An exposed phenylalanine, sitting on a helix beside the open edge of a β-sheet, marked the binding site on the target, the probable septum site-determining protein MinC from Pseudomonas fluorescens. All structures and outcomes described here were predicted by a model, and none was measured.

Target sequence: MSQTEPLDQDPVFQLKGSMLAITVLELARNDLDALDRQLAAKVALAPNFFNNAPLVLALDKLPAGQGVIDLPGLMRVCRSHGLRTLAIRASRIEDIAAAIAIELPVLPPSGARERPLEPLVGEEKKKPEKPPEPTIKPTKIITSPVRGGQQIYAQGGDLVVISSVSPGAELLADGNIHVYGPMRGRALAGIKGDTKARIFCQQLTAELVSIAGQYKVSEDLRRDPLWGASVQVNLSGDVLNIIRL

Starting binder: QAFRLRFVFVVVGFDSGDEEEGRRVEREARRAFREPLNFARLAGDDELARETRASFNRALRLFRALRRR

Folding the sequences together gives this model.
């Protein structure tokens, strides 16, 4: 065998057409034990067919109020039955963020919901105003570092982190999020639709910021002149604004 | 009741002009179509069977149209 390097003229790949059958699993409940049992029963009808089957996990049909989906756990249950997840189909920002965290492709929701229309009306005049119930929601306060792989959710209120937030960490709140320290992870404020929620951080170095489903990822954030600065993030219409503190 | 299954056929990658390659792809696709249809029958799920066949037919029409370019 000659030690002389030959010219590299041979193709290293071919492009070929194909048609593939893809299995879509539309999750109806956030219940991994039920999923495991019921999927086992279905797979038993045709185990060879499901072995190594390419799978799309569809999370866009899930009813409201199911909480946070354990996406890695969901994938593990499916894989234990031979189903190999290629992508998810999702509309909730927390599901999209979870997929991004593990570099899993995200497909847009099934055709019933392509893209929200621009809201034409503020609040509807048709609904009579209910008496406001005075509520003081407890603020969730975290004083230790939030590390990669951790998820902190402040249900019903605000989240305040007085420490650093590492890459791969995820902060979620129904209200505002405050990070008094470097913000290197993901922050999702107003996740139930509160467009008045804000994100405050001492050092904007985030992987993702989101308010009420509108988001910017690090590629966008790095282009902002305030990358790395102390900022607030708010939402005007469908535009996230980054403003120096 | 925790989930619902669907089977969707997609055209993946494409070349044009080679009649033998097109026939190979169609033969492979027909083999791949039989298994999900058989599963739907074993599960007694007529709606899944109809949807699966419709998806296959749409994919086949698309594949044939793309080859003619």
């Amino acid at each position: 065998m000659s030690q002389t390097e030959p010219l590299d003229q041979d193709p290293v790949f071919q492009l070929k057409g194909s048609m593939l059958a893809i299995t879509v699993l539309e999750l109806a409940r956030n219940d991994l034990d039920a999923l495991d049992r019921q999927l086992a029963a279905k797979v038993a009808l045709a185990p060879n067919f499901f072995n190594n089957a390419p799978l799309v996990l569809a999370l866009d049909k899930l009813p409201a109020g199911q909480g946070v989906i354990d996406l890695p756990g969901l994938m593990r249950v499916c894989r234990s039955h031979g189903l190999r997840t290629l992508a998810i189909r999702a509309s909730r920002i927390e599901d999209i963020a979870a997929a991004i965290a593990i570099e899993l492709p995200v497909l847009p929701p099934s055709g019933a919901r392509e893209r929200p229309l621009e809201p034409l009306v503020g609040e509807e005049k048709k609904k009579p105003e209910k008496p406001p119930e005075p509520t003081i929601k407890p603020t969730k306060i975290i004083t230790s570092p939030v590390r990669g792989g951790q998820q902190i959710y402040a249900q019903g209120g605000d989240l305040v982190v007085i420490s650093s937030v590492s890459p791969g960490a995820e902060l979620l709140a129904d209200g505002n999020i405050h990070v008094y320290g470097p913000m290197r992870g993901r922050a999702l404020a107003g996740i139930k639709g509160d467009t008045k929620a804000r994100i405050f951080c001492q050092q904007l170095t985030a992987e993702l910021v989101s308010i009420a489903g509108q988001y910017k990822v690090s590629e966008d954030l790095r282009r902002d002149p305030l990358w790395g600065a102390s900022v607030q993030v708010n939402l005007s219409g469908d535009v996230l604004n980054i403003i120096r503190l | 009741q925790a989930f619902r299954l669907r089977f969707v056929f997609v055209v993946v990658g494409f070349d044009s002009g080679d009649e033998e390659e097109g026939r190979r792809v169609e033969r492979e696709a027909r083999r791949a179509f039989r298994e999900p249809l058989n599963f739907a029958r074993l599960a007694g799920d007529d709606e899944l069977a109809r949807e699966t066949r419709a998806s296959f037919n749409r994919a086949l029409r698309l594949f044939r149209a793309l080859r003619r370019r």

The binder, a strand followed by two helices, paired its strand with MinC's backbone from Ser18 to Glu26. Its Phe7, Glu35 and Pro36 surrounded that phenylalanine, MinC's Phe49, while its Phe3 lay between the target's strand and a neighbouring helix.

## Mutant 1: Phe9Tyr

Phe9Tyr, in the binder's strand, weakened predicted binding and was dropped. The ring still met MinC's Ala21 and now reached its Leu20, but binder Val11 lost contact with target Met19. The added hydroxyl may have been poorly suited to these nonpolar surroundings.

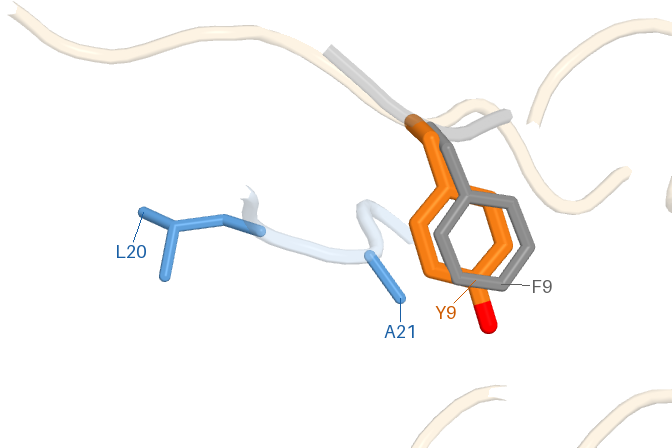
Phe9Tyr, with the old side chain in gray, the new one in orange, and MinC's Leu20 and Ala21 in blue. Here and below, any dashes link polar atoms that lie close in one sampled model; the text goes by what most predictions agree on, which may be fewer bonds.

## Mutant 2: Gln1Tyr, Val8Ile, Glu21Gln

Together, Gln1Tyr, Val8Ile and Glu21Gln left predicted binding about the same. The terminal tyrosine rested on MinC's Ala28, the isoleucine kept valine's contacts, and the glutamine, in the first helix, hydrogen-bonded to the backbone of target Gly17. Binder Val11 and Phe63 left target Met19, perhaps offsetting the gains.

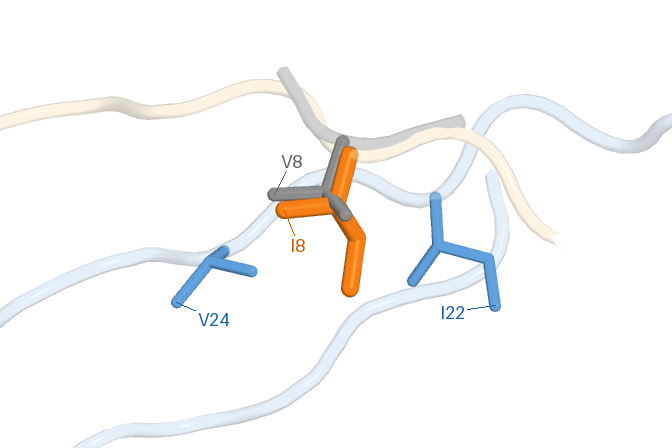
Val8Ile with MinC's Ile22 and Val24.

## Mutant 3: Gln1Tyr, Phe3Ile, Gly13Asn

Gln1Tyr, Phe3Ile and Gly13Asn were predicted to be tolerated, without benefit. Isoleucine touched the same MinC residues as phenylalanine (Leu25, Leu35, Gln38, Leu39 and Lys42), suggesting that this pocket accepted hydrophobic bulk without requiring a ring. The tyrosine met target Gln38 and Leu120, while the loop asparagine only grazed MinC.

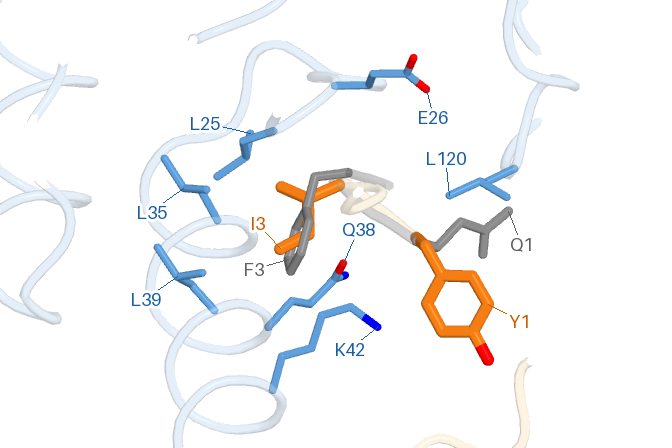
Phe3Ile and Gln1Tyr with MinC residues including Leu25, Leu35, Gln38 and Leu120.

## Mutant 4: Val12Glu

Predicted binding hardly changed with Val12Glu. At the end of the binder's strand, glutamate preserved the backbone hydrogen bond to MinC's Ser18 and the contact with its Leu20. The methylene groups of glutamate probably stood in for valine.

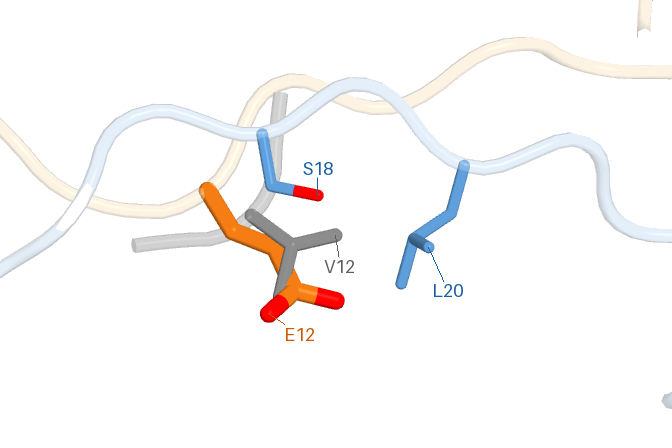
Val12Glu with MinC's Ser18 and Leu20, the old binder overlaid on the new pose.

## Mutant 5: Val8Ile, Asp15Glu, Arg67Ala

The combination of Val8Ile, Asp15Glu and Arg67Ala was predicted to be neutral. Isoleucine lay against MinC's Ile22 as well as its Val24, a modest extension of a hydrophobic contact. Binder position 15 stayed at the fringe, and position 67, in the second helix, had no lasting target contact.

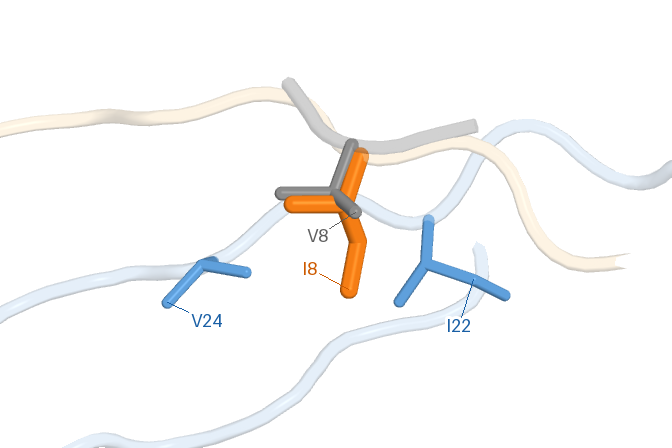
Val8Ile beside MinC's Ile22 and Val24.

## Mutant 6: Val11Ile

Val11Ile made little difference to predicted binding. Valine had rested on MinC's Met19, whereas isoleucine only brushed the target's Ser18, Leu117 and Pro119. Either the lost contact mattered little, or new ones from binder Val8 and Val10 to target Pro116 compensated.

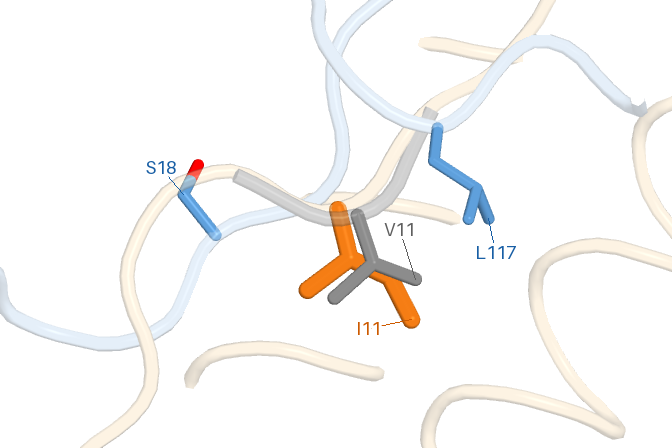
Val11Ile with MinC's Ser18 and Leu117, the old binder overlaid on the new pose.

## Mutant 7: Arg4Tyr, Leu5Ile, Val10Gln

Arg4Tyr, Leu5Ile and Val10Gln, all in the strand, were predicted to be severely damaging, and the binder could no longer be placed reliably. Previously, the arginine had formed a salt bridge with MinC's Glu26, the leucine had touched its Leu25 and Phe50, and the valine had paired with its Leu20 backbone. Lost charge, altered shape or glutamine's lower strand propensity could each have contributed.

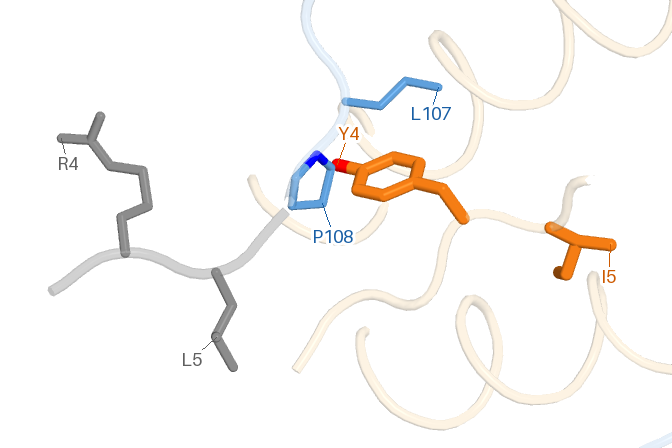
Arg4Tyr and Leu5Ile with MinC's Leu107 and Pro108, the old binder overlaid on the new pose.

## Mutant 8: Val10Leu

On its own, Val10Leu was predicted to be tolerated. Leucine kept the backbone bond to MinC's Leu20 and reached its Ile22. There appeared to be room for a longer hydrophobic side chain, but no reward for it.

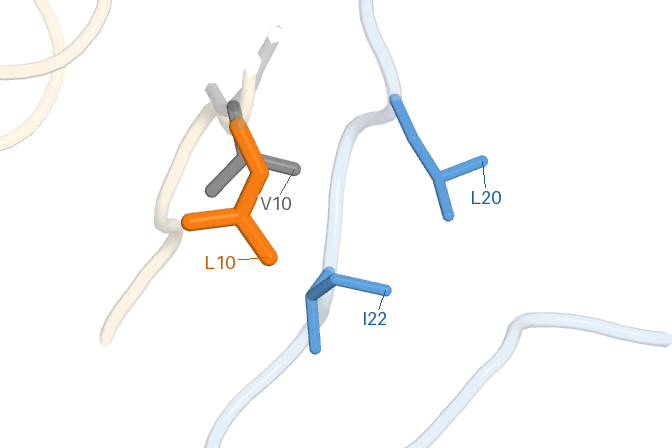
Val10Leu with MinC's Leu20 and Ile22.

## Mutant 9: Ala2Val

Ala2Val, just before the strand, left predicted binding essentially unchanged. Valine added side-chain contacts with MinC's Arg29, Leu35 and Gln38 to the existing one with its Ala34. The backbone hydrogen bonds, which both residues made, may have mattered more than size.

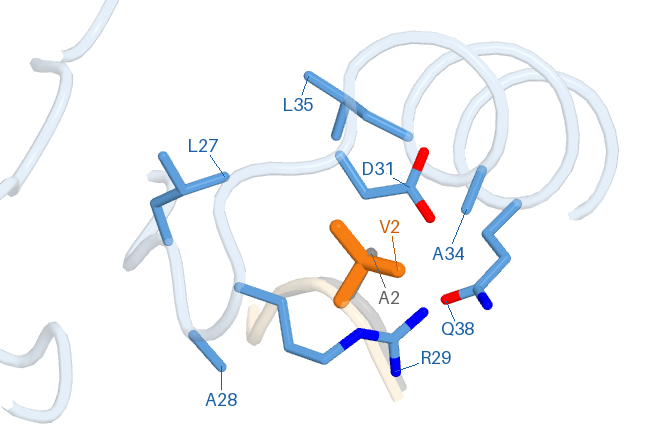
Ala2Val with MinC residues including Ala28, Arg29, Ala34, Leu35 and Gln38.

## Mutant 10: Ala32Ser, Asn38Asp, Arg58Asp

The helix mutations Ala32Ser, Asn38Asp and Arg58Asp had no clear effect on predicted binding. The alanine had only skimmed MinC's Ala21, and none of the replacements held a target contact, which probably explained the indifference to a more negative binder.

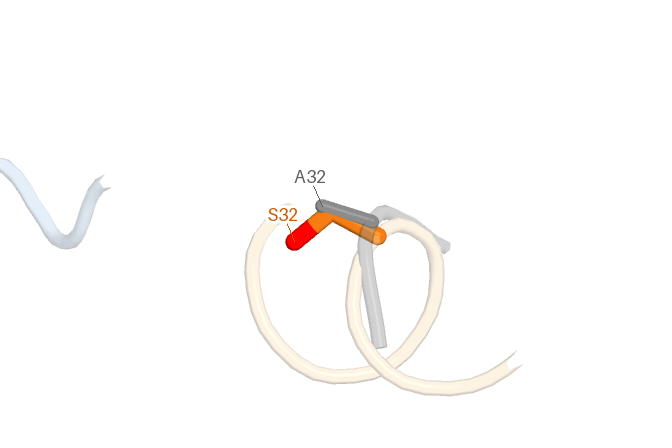
Ala32Ser, with no MinC residue near enough to show.

## Mutant 11: Glu35Tyr

Predicted binding was weaker with Glu35Tyr, so the starting binder remained the best design so far. Both side chains reached from the first helix to MinC's Phe49, and offering that ring an aromatic partner did not help. Binder Val11 left target Met19, but it had also done so in tolerated mutants, so the contacts gave no clear explanation.

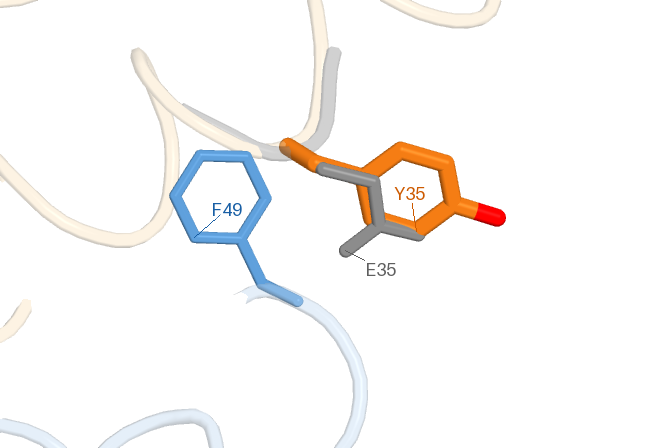
Glu35Tyr with MinC's Phe49.

## Mutant 12: Leu62Arg

Leu62Arg was predicted to be slightly advantageous and was carried forward. Neither residue made a lasting contact with MinC, so the interface did not explain the gain. A charged side chain may simply have suited this part of the second helix better.

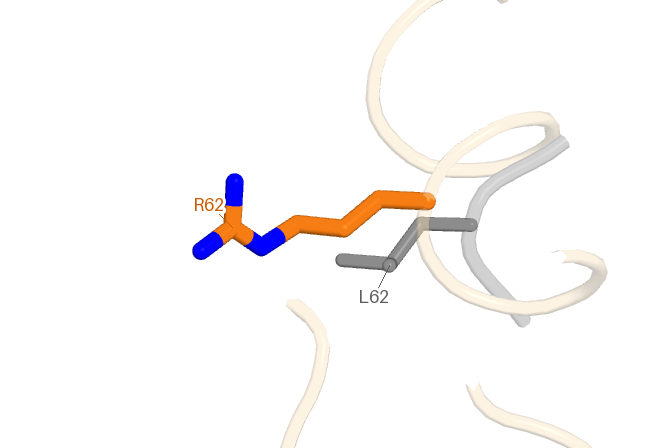
Leu62Arg, with no MinC residue near enough to show.

## Mutant 13: Arg4Lys, Val8Trp, Val11Tyr

Adding Arg4Lys, Val8Trp and Val11Tyr made predicted binding stronger, and all three entered the best design so far. Lysine kept the backbone bond to MinC's Glu26 but lost the salt bridge. Tryptophan spread beyond target Val24 to Val56, Arg89 and Leu107, while tyrosine covered target Gly17 and Ser18 as well as Met19. Either ring might have helped by burying more surface, but this mutant could not separate them.

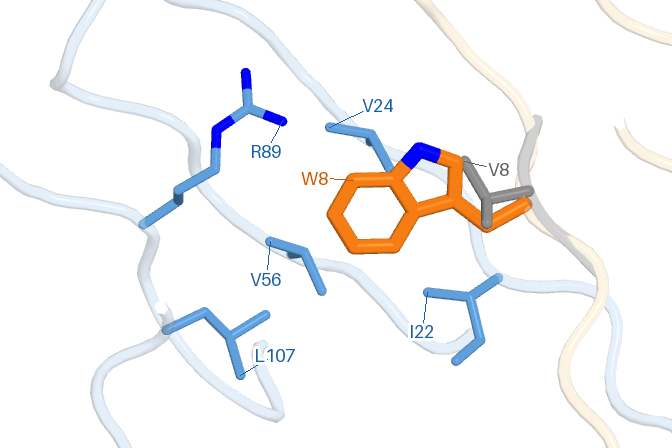
Val8Trp with MinC's Ile22, Val24, Val56, Arg89 and Leu107.

## Mutant 14: Lys4Arg, Val10Leu, Ala43Glu

Lys4Arg, Val10Leu and Ala43Glu were predicted to be neutral and were not kept. Arginine did not recover its salt bridge, and the leucine met MinC's Pro119 instead of its Ile22. The glutamate, in the first helix, paired with target Lys42 and touched Leu45, but exposed salt bridges often yield little because water competes for both charges.

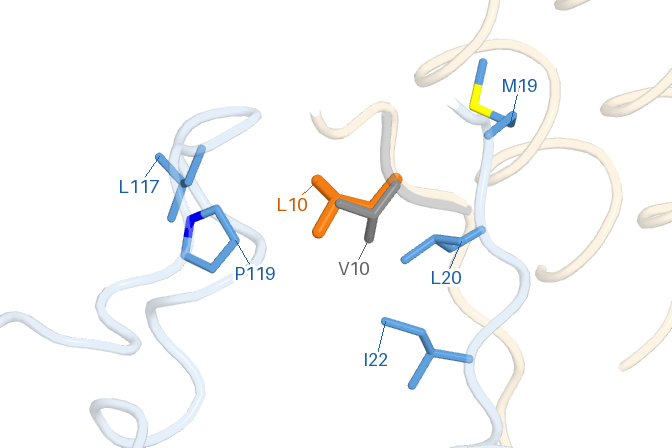
Val10Leu with MinC's Met19, Leu20, Ile22, Leu117 and Pro119.

## Mutant 15: Val10Leu, Pro36Gln, Arg62Leu

With Val10Leu, Pro36Gln and Arg62Leu, predicted binding was far weaker. Glutamine still touched MinC's Phe49 and the restored Leu62 met its Tyr215, but binder Tyr11 lost target Ser18 and Met19. Val10Leu had been tolerated before, and Arg62Leu undid only a slight gain. Suspicion therefore fell on a polar amide replacing nonpolar proline against the target's ring, although that change was not isolated.

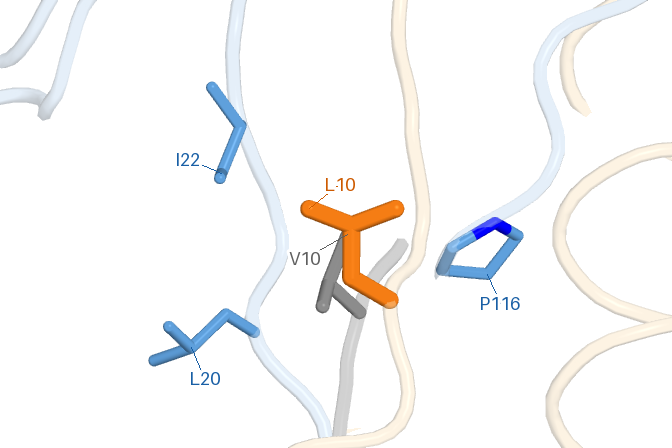
Val10Leu with MinC's Leu20, Ile22 and Pro116, the old binder overlaid on the new pose.

## Mutant 16: Asp15Glu

Asp15Glu was predicted to be tolerated, with no gain. It lengthened a loop side chain while preserving its charge, and neither version engaged MinC consistently.

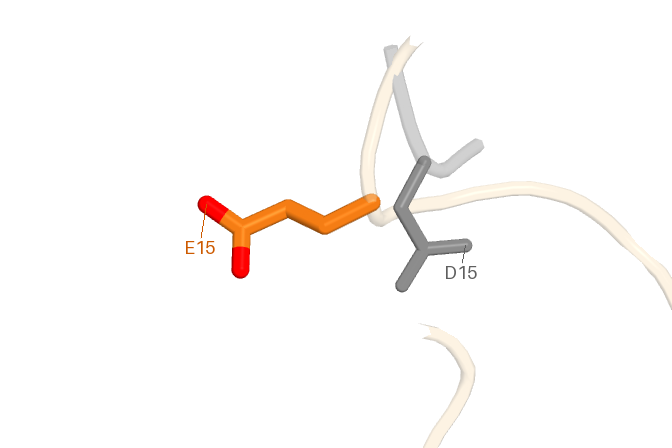
Asp15Glu, with no MinC residue near enough to show.

## Mutant 17: Trp8Val

The reversion Trp8Val left predicted binding about level, and tryptophan stayed. Valine gave up MinC's Val56, Arg89 and Leu107 but retained the contact with its Val24 and the backbone bond to its Ile22. The large ring thus seemed dispensable, pointing indirectly to binder Tyr11 as the likelier source of the gain in mutant 13.

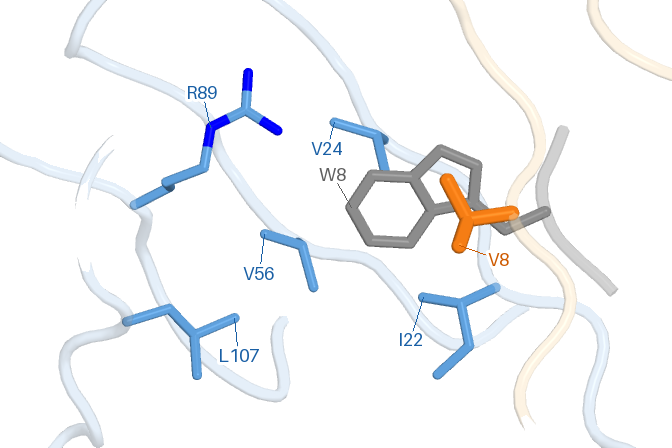
Trp8Val with MinC's Ile22, Val24, Val56, Arg89 and Leu107.

## Mutant 18: Trp8Glu, Val10Leu, Ala54Arg

Trp8Glu, Val10Leu and Ala54Arg roughly matched the best design so far in predicted binding. Glutamate still lay on MinC's Val24 and formed a salt bridge with its Arg89, apparently an even trade for tryptophan's wider coverage. The leucine maintained backbone pairing, and the arginine, in the second helix, found no steady partner on MinC.

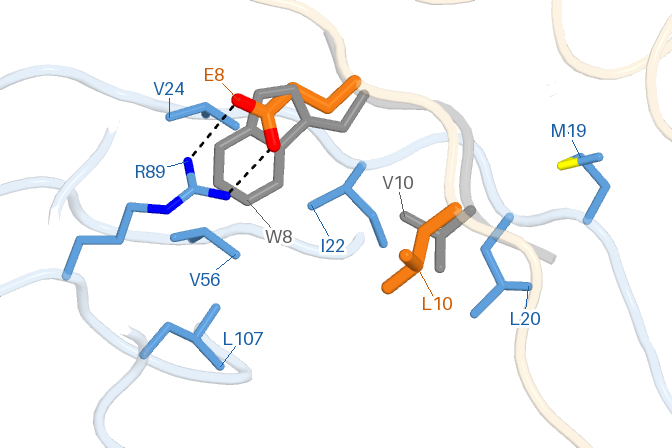
Trp8Glu and Val10Leu with MinC residues including Leu20, Ile22, Val24 and Arg89.

## Mutant 19: Lys4Arg, Asp15Glu, Pro36Phe

Lys4Arg, Asp15Glu and Pro36Phe were predicted to be slightly advantageous, and all were kept. Phenylalanine touched MinC's Ala21 as well as its Phe49, and binder Phe39 gained target Ala46. The other two mutations made no new contacts and had appeared in neutral mutants, so fuller hydrophobic packing at binder position 36 was the most plausible cause.

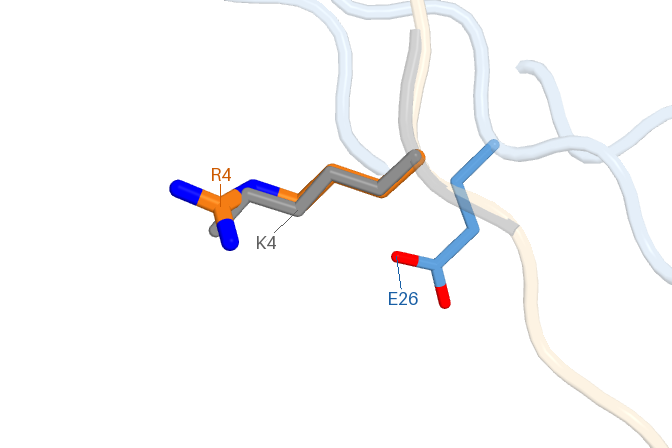
Lys4Arg with MinC's Glu26.

## What MinC wanted from a binder

Mutant 19 was the best design overall, with predicted binding far stronger than at the start. It carried Val8Trp, Val11Tyr, Asp15Glu, Pro36Phe and Leu62Arg, position 4 having returned to arginine.

Final binder: QAFRLRFWFVYVGFESGDEEEGRRVEREARRAFREFLNFARLAGDDELARETRASFNRALRRFRALRRR

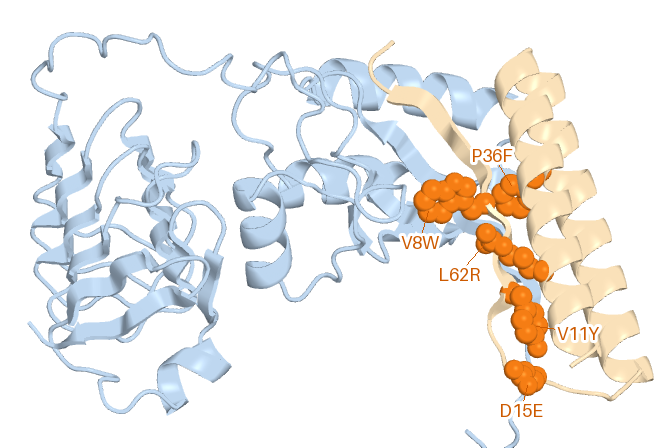
The final complex, with MinC in pale blue, the binder in pale orange and side chains that differ from the start as orange spheres.

The predictions favored a binder that extended MinC's sheet through backbone hydrogen bonds from positions 4, 6, 8, 10 and 12, with position 2 securing the adjacent loop. Several of these side chains could vary: position 8 accepted valine, isoleucine, tryptophan or glutamate, position 10 valine or leucine, and position 12 valine or glutamate. Arginine or lysine served at position 4, while binder Arg6, never mutated, supplied a salt bridge to target Glu26.

The strand's other face was hydrophobic in the favored designs. Phenylalanine or isoleucine filled the pocket at binder position 3, followed by Leu5, Phe7 and Phe9, and tyrosine at position 11 appeared useful over MinC's Gly17 to Met19. From the first helix, binder Phe36 and Phe39 covered target Phe49, and away from the interface arginine was slightly preferred to leucine at position 62.

The predictions argued against tyrosine at binder positions 9 and 35. The largest predicted losses came from combined mutations, one set altering strand positions 4, 5 and 10 and the other including glutamine at 36. By inference, the safer course was to preserve the pairing strand and keep position 36 nonpolar against MinC's Phe49.